Researcher: The target is a DUF937 domain-containing protein from Mesorhizobium, possibly just one domain of it, and the binder is an 88-residue minibinder.

Target: MGFLDSLQSALQGGQQGGGSNLLADALTSVGGYQGVLAMLQKSGLGDRVESWLSTNAANLPIAPDEIKAALGDQRLQQLASQFGIPLDQVAGVLAQHLPAAVDKASPDGVLATRNS

Starting design: SKEEAEEALFILIALYNILKKASPEEFEELMRLAREEAEESDDVAFWESVKNMLENMHKNGVLPKIPPSDVEEVIKDLKEIVEKKEAQ

Co-folded model of the target and the binder:
């Protein structure tokens, strides 16, 4: 397990912002966190987005189907192909990780430096 | 499992970003380590995903520093490793 352990260790031990920076970089092709949040707001999920940006509120959940509806199959297929994984897995991981990742990326209630 | 699928995606994202910026020397060393790990791994689906990601990067020209034949050789090696494990 030398290769994967070393890569995973480097991501955990030396990274700035951890998984939220990695996810932001991965989302660049679909507009970064800001682009994704704008699409969620346009799809009627603004209350979820506000909860994730808020420093005082509990993060409201989002379902994989809501991610699919907001981003659309084309954008999700682009991400899936980029990383060699199925579309449903991308939607599931985004649903699981976006609330916490956005919350960590917005410590003052505003998305930090990696908007796109 | 769900946790394993999440870990795999983040590893693939990290690998993608590292490979995109890699020099030829860094690519060669990283892929040497990757082949060694793939030979010992039970996670055939993960290494299939690594191969598919490399194919996508190659097709889309996102490895501009790496000679195309070097990328193709790694893809071939990973495919053979995965096929060997599926036959067992």
């Amino acid at each position: 397990m030398g290769f994967l352990d070393s890569l995973q260790s480097a991501l955990q031990g030396g990274q700035q912002g951890g998984g939220s920076n990695l996810l932001a970089d991965a989302l660049t092709s679909v507009g970064g966190y800001q682009g994704v949040l704008a699409m969620l707001q346009k799809s009627g999920l603004g209350d979820r987005v506000e909860s994730w940006l808020s420093t005082n509120a509990a993060n409201l959940p989002i379902a994989p189907d809501e991610i699919k509806a907001a981003l659309g199959d084309q954008r999700l297929q682009q991400l899936a192909s980029q990383f060699g994984i199925p579309l449903d897995q991308v939607a599931g991981v985004l649903a699981q990780h976006l609330p916490a990742a956005v919350d960590k990326a917005s410590p003052d209630g505003v998305l930090a430096t990696r908007n796109s | 499992s769900k946790e394993e699928a999440e870990e795999a995606l983040f590893i693939l994202i990290a690998l993608y970003n590292i490979l995109k910026k890699a020099s030829p020397e860094e690519f060669e060393e990283l892929m040497r380590l990757a082949r060694e790990e793939a030979e010992e791994s039970d996670d055939v689906a993960f290494w299939e995903s690594v191969k598919n990601m490399l194919e996508n990067m190659h097709k889309n020209g996102v490895l501009p520093k790496i000679p195309p034949s070097d990328v193709e050789e790694v893809i071939k090696d990973l495919k053979e490793i995965v096929e060997k494990k599926e036959a067992q």

How does this design sit on the target?

Modeller: Binder helix 1 supplies much of the interface: Leu9 and Ile13 meet target Phe83, and Phe10 meets target Val93 and His97. Helix 2 gathers around target Phe3, while helix 3 reaches both target phenylalanines. These structures and outcomes are all computed, so experiments might show something different.

Researcher: What does E37L/M53F do? Binder Glu37 rests on target Phe3, and binder Met53 on target Phe83.

Modeller: It ranks far lower than the start, which remains the incumbent. No reliable pose emerges, and neither mutation can be blamed alone.

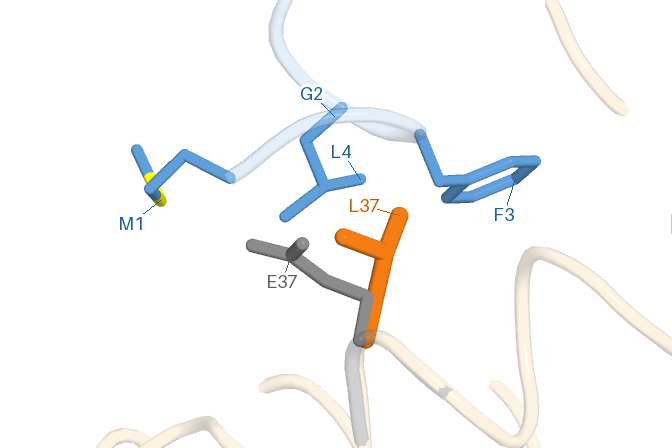
E37L is overlaid on the earlier pose, with the old side chain gray, the new one orange, and target Met1, Gly2, Phe3 and Leu4 blue. Only one of the repeated predictions is pictured each time, with dashes for its possible hydrogen bonds; the text follows the consensus of the predictions, so the two can differ.

Researcher: And E6S/I11L? Binder Glu6 touches target Val93, Gln96 and His97, and binder Ile11 touches target Leu4.

Modeller: That is a large predicted gain, and it becomes the incumbent. Binder Ser6 hydrogen-bonds to target Gln96 and His97, while binder Leu11 lies against target Leu7, Gln8 and Leu11. Binder Phe10 also picks up target Leu11 and Leu22. A short polar group and a differently branched hydrophobe may seat helix 1 better, though their contributions cannot be separated.

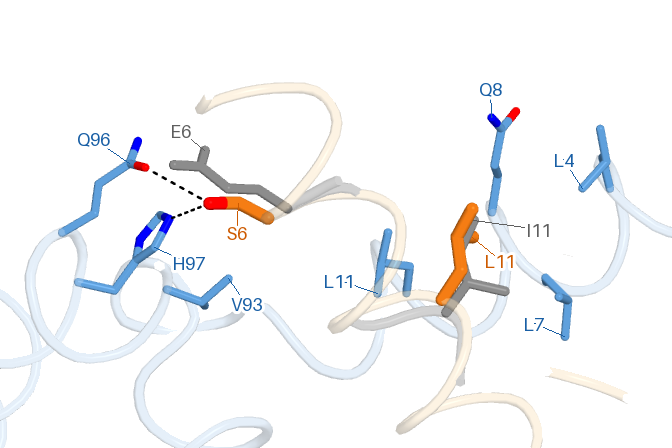
E6S/I11L is shown with target Leu4, Leu7, Gln8, Leu11, Val93, Gln96 and His97.

Researcher: Binder Ser49 hydrogen-bonds to the backbone of target Gly84. What happens with S49A?

Modeller: It is predicted to be harmless, and the incumbent stays. Alanine lacks the hydroxyl and only grazes target Phe83, Gly84 and Ile85, suggesting that the bond adds little.

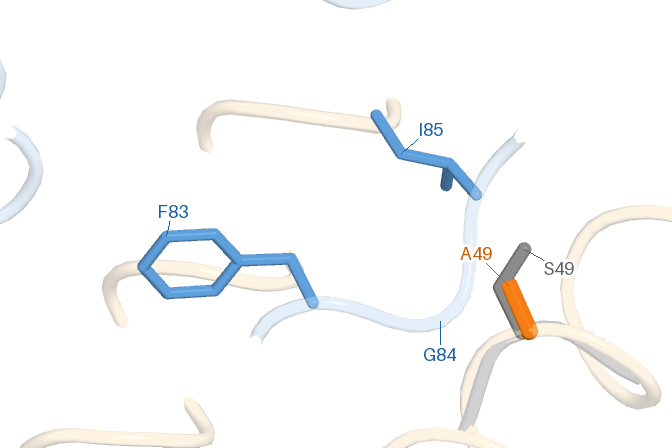
S49A appears beside target Phe83, Gly84 and Ile85.

Researcher: What about K2M, where the binder's lysine just brushes target Gln96?

Modeller: This candidate ranks higher and takes over. Binder Met2 lies along target Gly92, Val93 and Gln96, although binder Ser6 loses its bond to that glutamine. An uncharged, flexible chain probably covers this stretch of helix better.

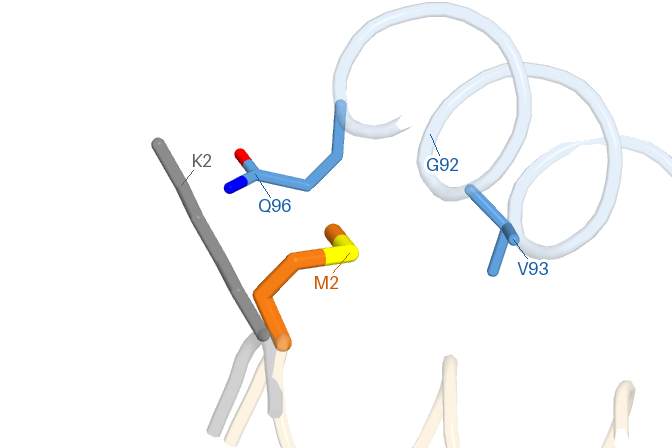
K2M is shown with target Gly92, Val93 and Gln96.

Researcher: How does A8L/F10K fare? Binder Ala8 scarcely reaches target Gln89, and binder Phe10 contacts target Leu11, Leu22 and His97.

Modeller: It is expected to hurt badly, and the binder cannot be placed with confidence. Putting a charge beside leucines is a plausible cause, but the added bulk at binder position 8 could contribute.

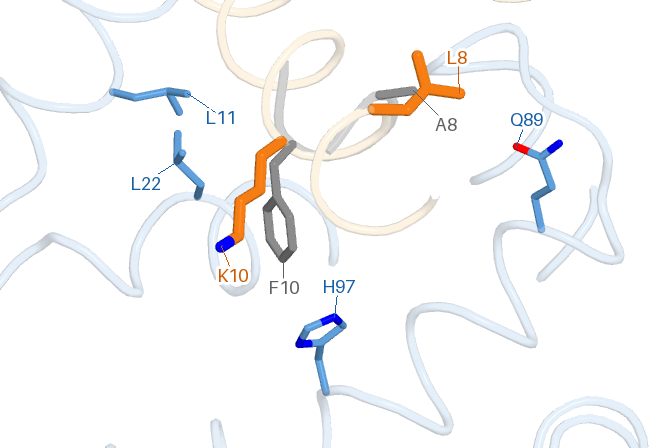
A8L/F10K is drawn with target Leu11, Leu22, Gln89 and His97.

Researcher: And E7R/W47F? In the incumbent, Glu7 hydrogen-bonds to target Gln8, and binder Trp47 sits against target Phe3.

Modeller: The pair is predicted to be helpful and is carried forward. Binder Arg7 only skims target Gln8, while binder Phe47 keeps the contact with target Phe3. The smaller ring may fit more easily, but the contacts do not clearly explain the gain or assign it to either mutation.

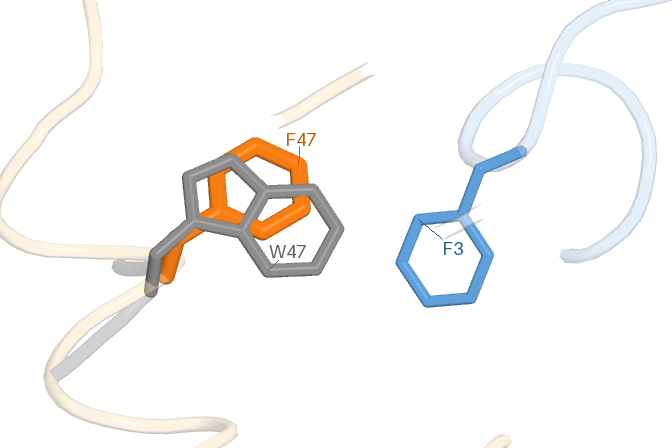
W47F appears next to target Phe3.

Researcher: Consider L9A/E37Q. Binder Leu9 touches target Phe83, Ile85 and Val93, and binder Glu37 now meets target Phe3 and Leu4.

Modeller: The predicted loss is large, with no dependable pose. Alanine probably leaves a hydrophobic patch unfilled, though the glutamine may also matter.

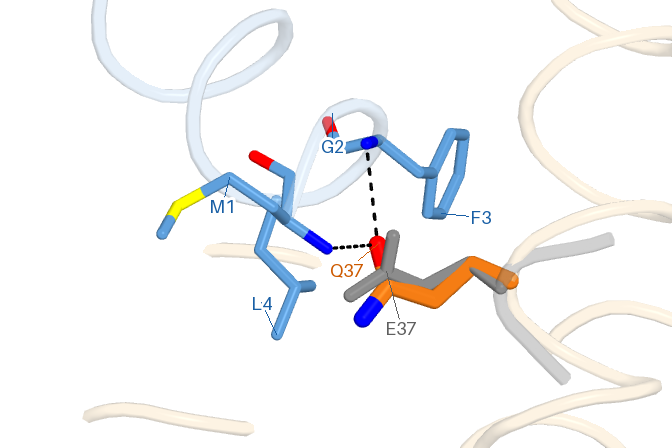
E37Q is shown with target Met1, Gly2, Phe3 and Leu4.

Researcher: What of A5V/E37N? Besides that same glutamate, it changes binder Ala5, which touches target Gln89 and hydrogen-bonds to it through the backbone.

Modeller: It ranks far below the incumbent. Binder Val5 still touches target Gln89 but loses the bond, binder Asn37 keeps only target Phe3, and binder Met2 lets go of target Gln96. Branched valine might displace helix 1, but its effect is not isolated.

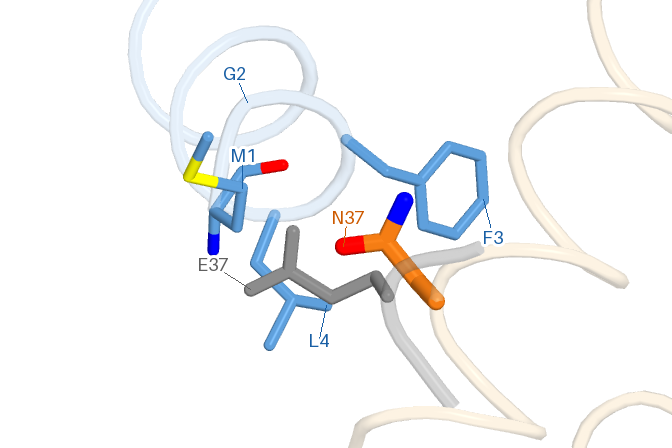
E37N is drawn beside target Met1, Gly2, Phe3 and Leu4.

Researcher: How about F10L alone? The incumbent's Phe10 rests on target Leu22 and His97.

Modeller: It is predicted to be very harmful. The new leucine touches target Leu11 instead of those partners. Hydrophobicity alone seems insufficient, and the ring's reach and flat shape probably matter.

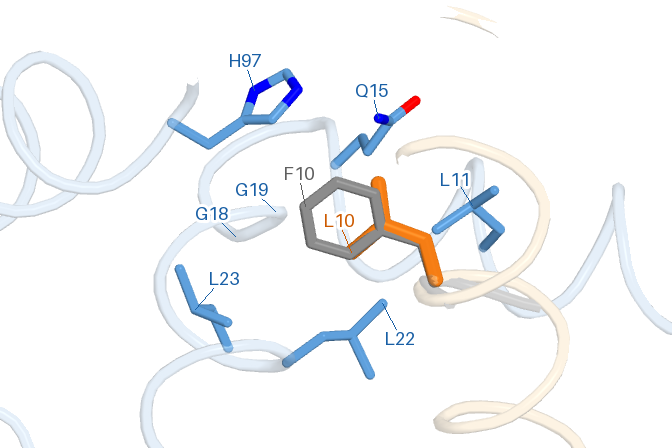
F10L appears with target residues including Leu11, Leu22, Leu23 and His97.

Researcher: E37D shortens the binder's acid beside target Phe3 and Leu4. What follows?

Modeller: The ranking is essentially unchanged, so glutamate stays. Binder Asp37 touches target Met1 and Phe3 and hydrogen-bonds to their backbones, while binder Ser6 gains target Val93. Bonds to a chain end may simply replace bonds to water.

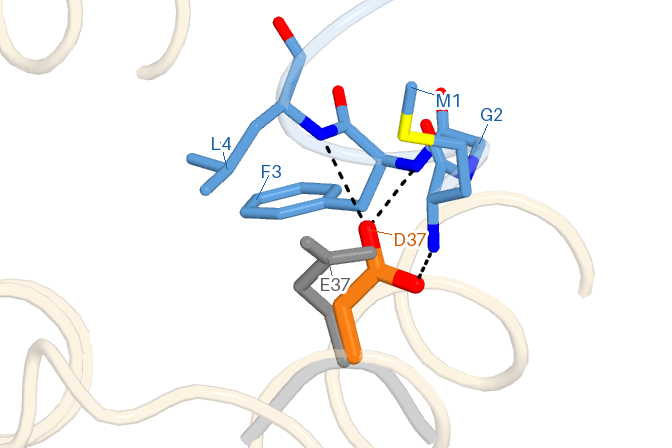
E37D is shown with target Met1, Gly2, Phe3 and Leu4.

Researcher: And E37W, at that same contact with target Phe3 and Leu4?

Modeller: That ranks lower. Tryptophan keeps both partners, but binder Leu15, Phe46 and Phe47 lose target Leu7, Leu4 and Phe3, respectively. Despite new contacts elsewhere with target Ser6 and Leu23, its bulk seems to disturb the surrounding packing.

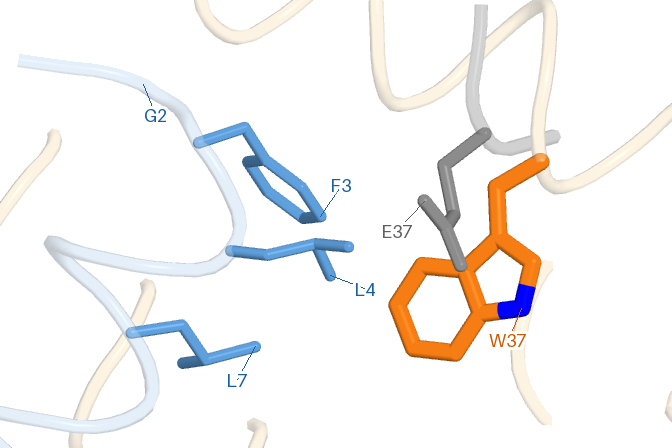
E37W is drawn with target Gly2, Phe3, Leu4 and Leu7.

Researcher: What does F10Q do where the binder's ring meets target Leu22 and His97?

Modeller: It brings a large predicted loss. Glutamine contacts target Leu11 instead, and binder Ala5 loses its backbone bond to target Gln89. A polar amide apparently cannot replace the aromatic surface.

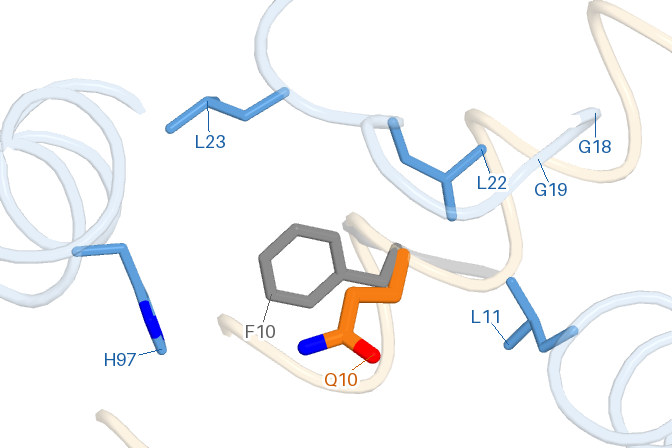
F10Q appears with target residues including Leu11, Leu22 and His97.

Researcher: And K20Q? Binder Lys20 has no lasting contact with the target.

Modeller: The prediction is neutral, and the incumbent stands. Glutamine makes no steady contact either, which probably explains it.

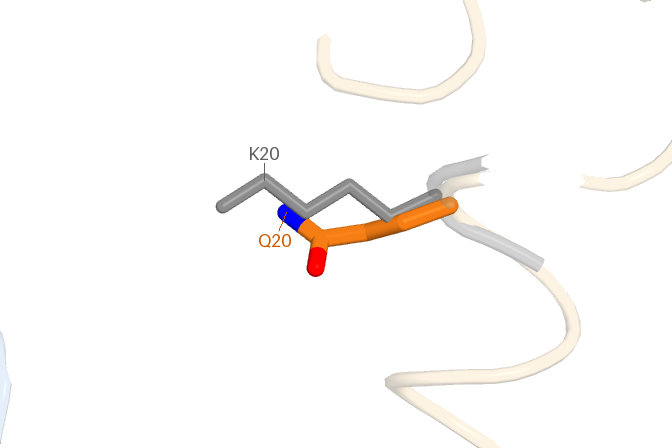
K20Q is shown with no target residue near enough to draw.

Researcher: Take R7N/F10D. Binder Arg7 grazes target Gln8, and binder Phe10 lies against target Leu22 and His97.

Modeller: This candidate ranks much lower and has no trustworthy pose. Trading the ring for a short acid is the likelier cause, given the single mutations there, although the asparagine is not tested alone.

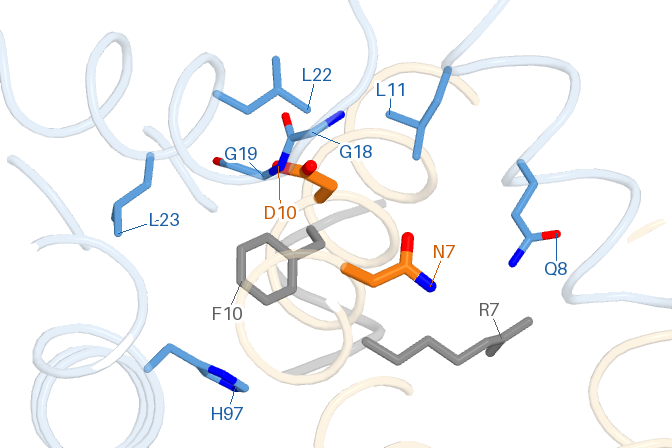
R7N/F10D is drawn with target residues including Gln8, Leu11, Leu22 and His97.

Researcher: What about S6Y/F46W? Binder Ser6 hydrogen-bonds to target His97, and binder Phe46 touches target Leu4.

Modeller: Together they are expected to hurt severely, and the placement becomes uncertain. Both side chains grow, so crowding at either site is plausible.

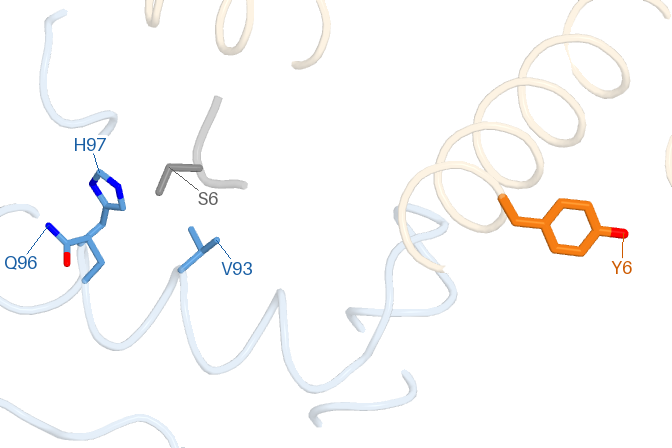
S6Y is overlaid on the earlier pose beside target Val93, Gln96 and His97.

Researcher: And M2Q/L9Q? Binder Met2 covers target Gly92, Val93 and Gln96, while binder Leu9 meets target Phe83, Ile85 and Val93.

Modeller: A large predicted loss follows, without a convincing pose. Both mutations put amides where nonpolar chains cover target Val93, probably sacrificing hydrophobic burial.

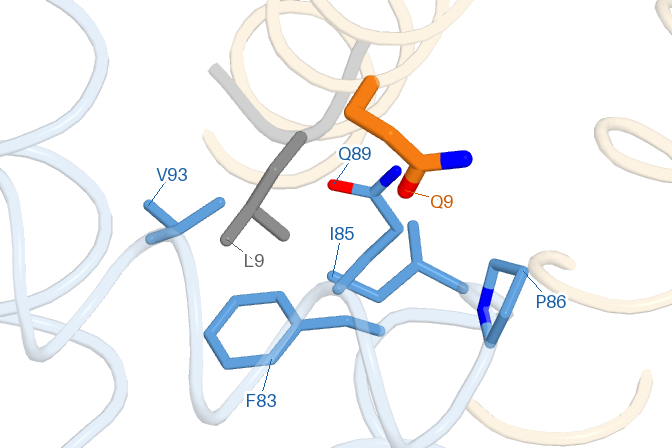
L9Q appears with target Phe83, Ile85, Pro86, Gln89 and Val93.

Researcher: How does F10S/M53F compare? It changes the binder's ring on target Leu22 and His97, and its methionine on target Phe83.

Modeller: It ranks far lower, again with no reliable placement. Losing the ring could be enough, though a rigid side chain at binder position 53 may add to the damage.

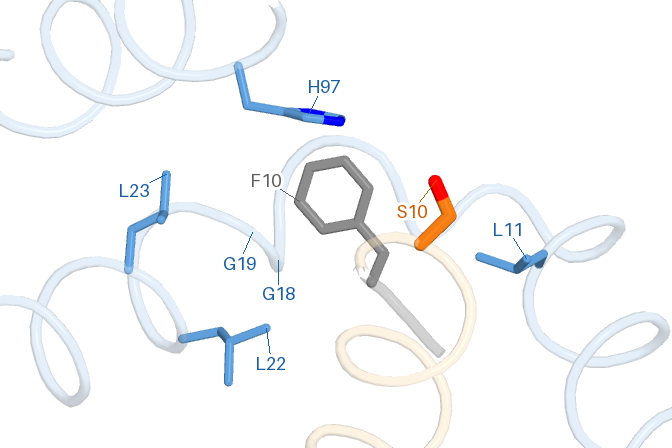
F10S is shown with target residues including Leu11, Leu22 and His97.

Researcher: Which design ranks highest overall?

Modeller: The incumbent carrying K2M/E6S/E7R/I11L/W47F. It ranks far higher than the start, and its interface is predicted with confidence.

Final design: SMEEASRALFLLIALYNILKKASPEEFEELMRLAREEAEESDDVAFFESVKNMLENMHKNGVLPKIPPSDVEEVIKDLKEIVEKKEAQ

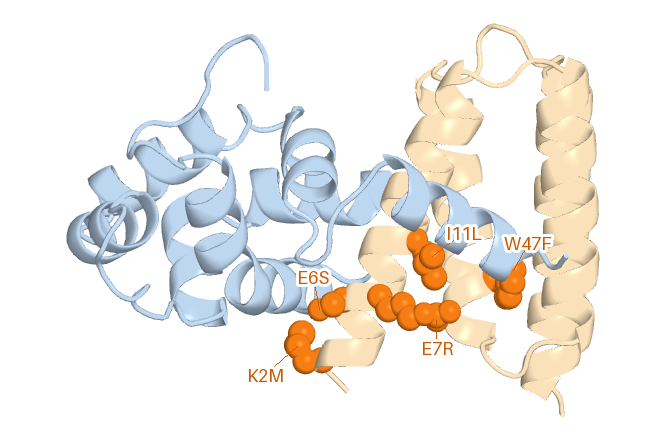
The whole final complex shows the target in pale blue, the binder in pale orange, and side chains that differ from the start as orange spheres.

Researcher: So what does this target want from a binder?

Modeller: The predictions favor a closely fitted hydrophobic face on helix 1. The clearest preference is binder Phe10 against target Leu22 and His97, where even leucine fares poorly. Binder Leu9 on target Phe83, Ile85 and Val93 also looks important, though that evidence comes from paired mutations. Methionine is favored over lysine at binder position 2.

Paired mutations also point to small residues at binder Ala5 and Ser6, facing target Gln89 and His97, and to binder Leu11 and Phe47 near the target's N-terminal end. Binder position 37 accepts either acid beside target Phe3, while position 49 tolerates alanine and position 20 glutamine.

The predictions argue against shrinking binder positions 9 and 10 or making them polar, and against added bulk at position 37 and possibly at positions 5, 6, 46 and 53. They favor preserving the nonpolar fit over simply adding hydrogen bonds.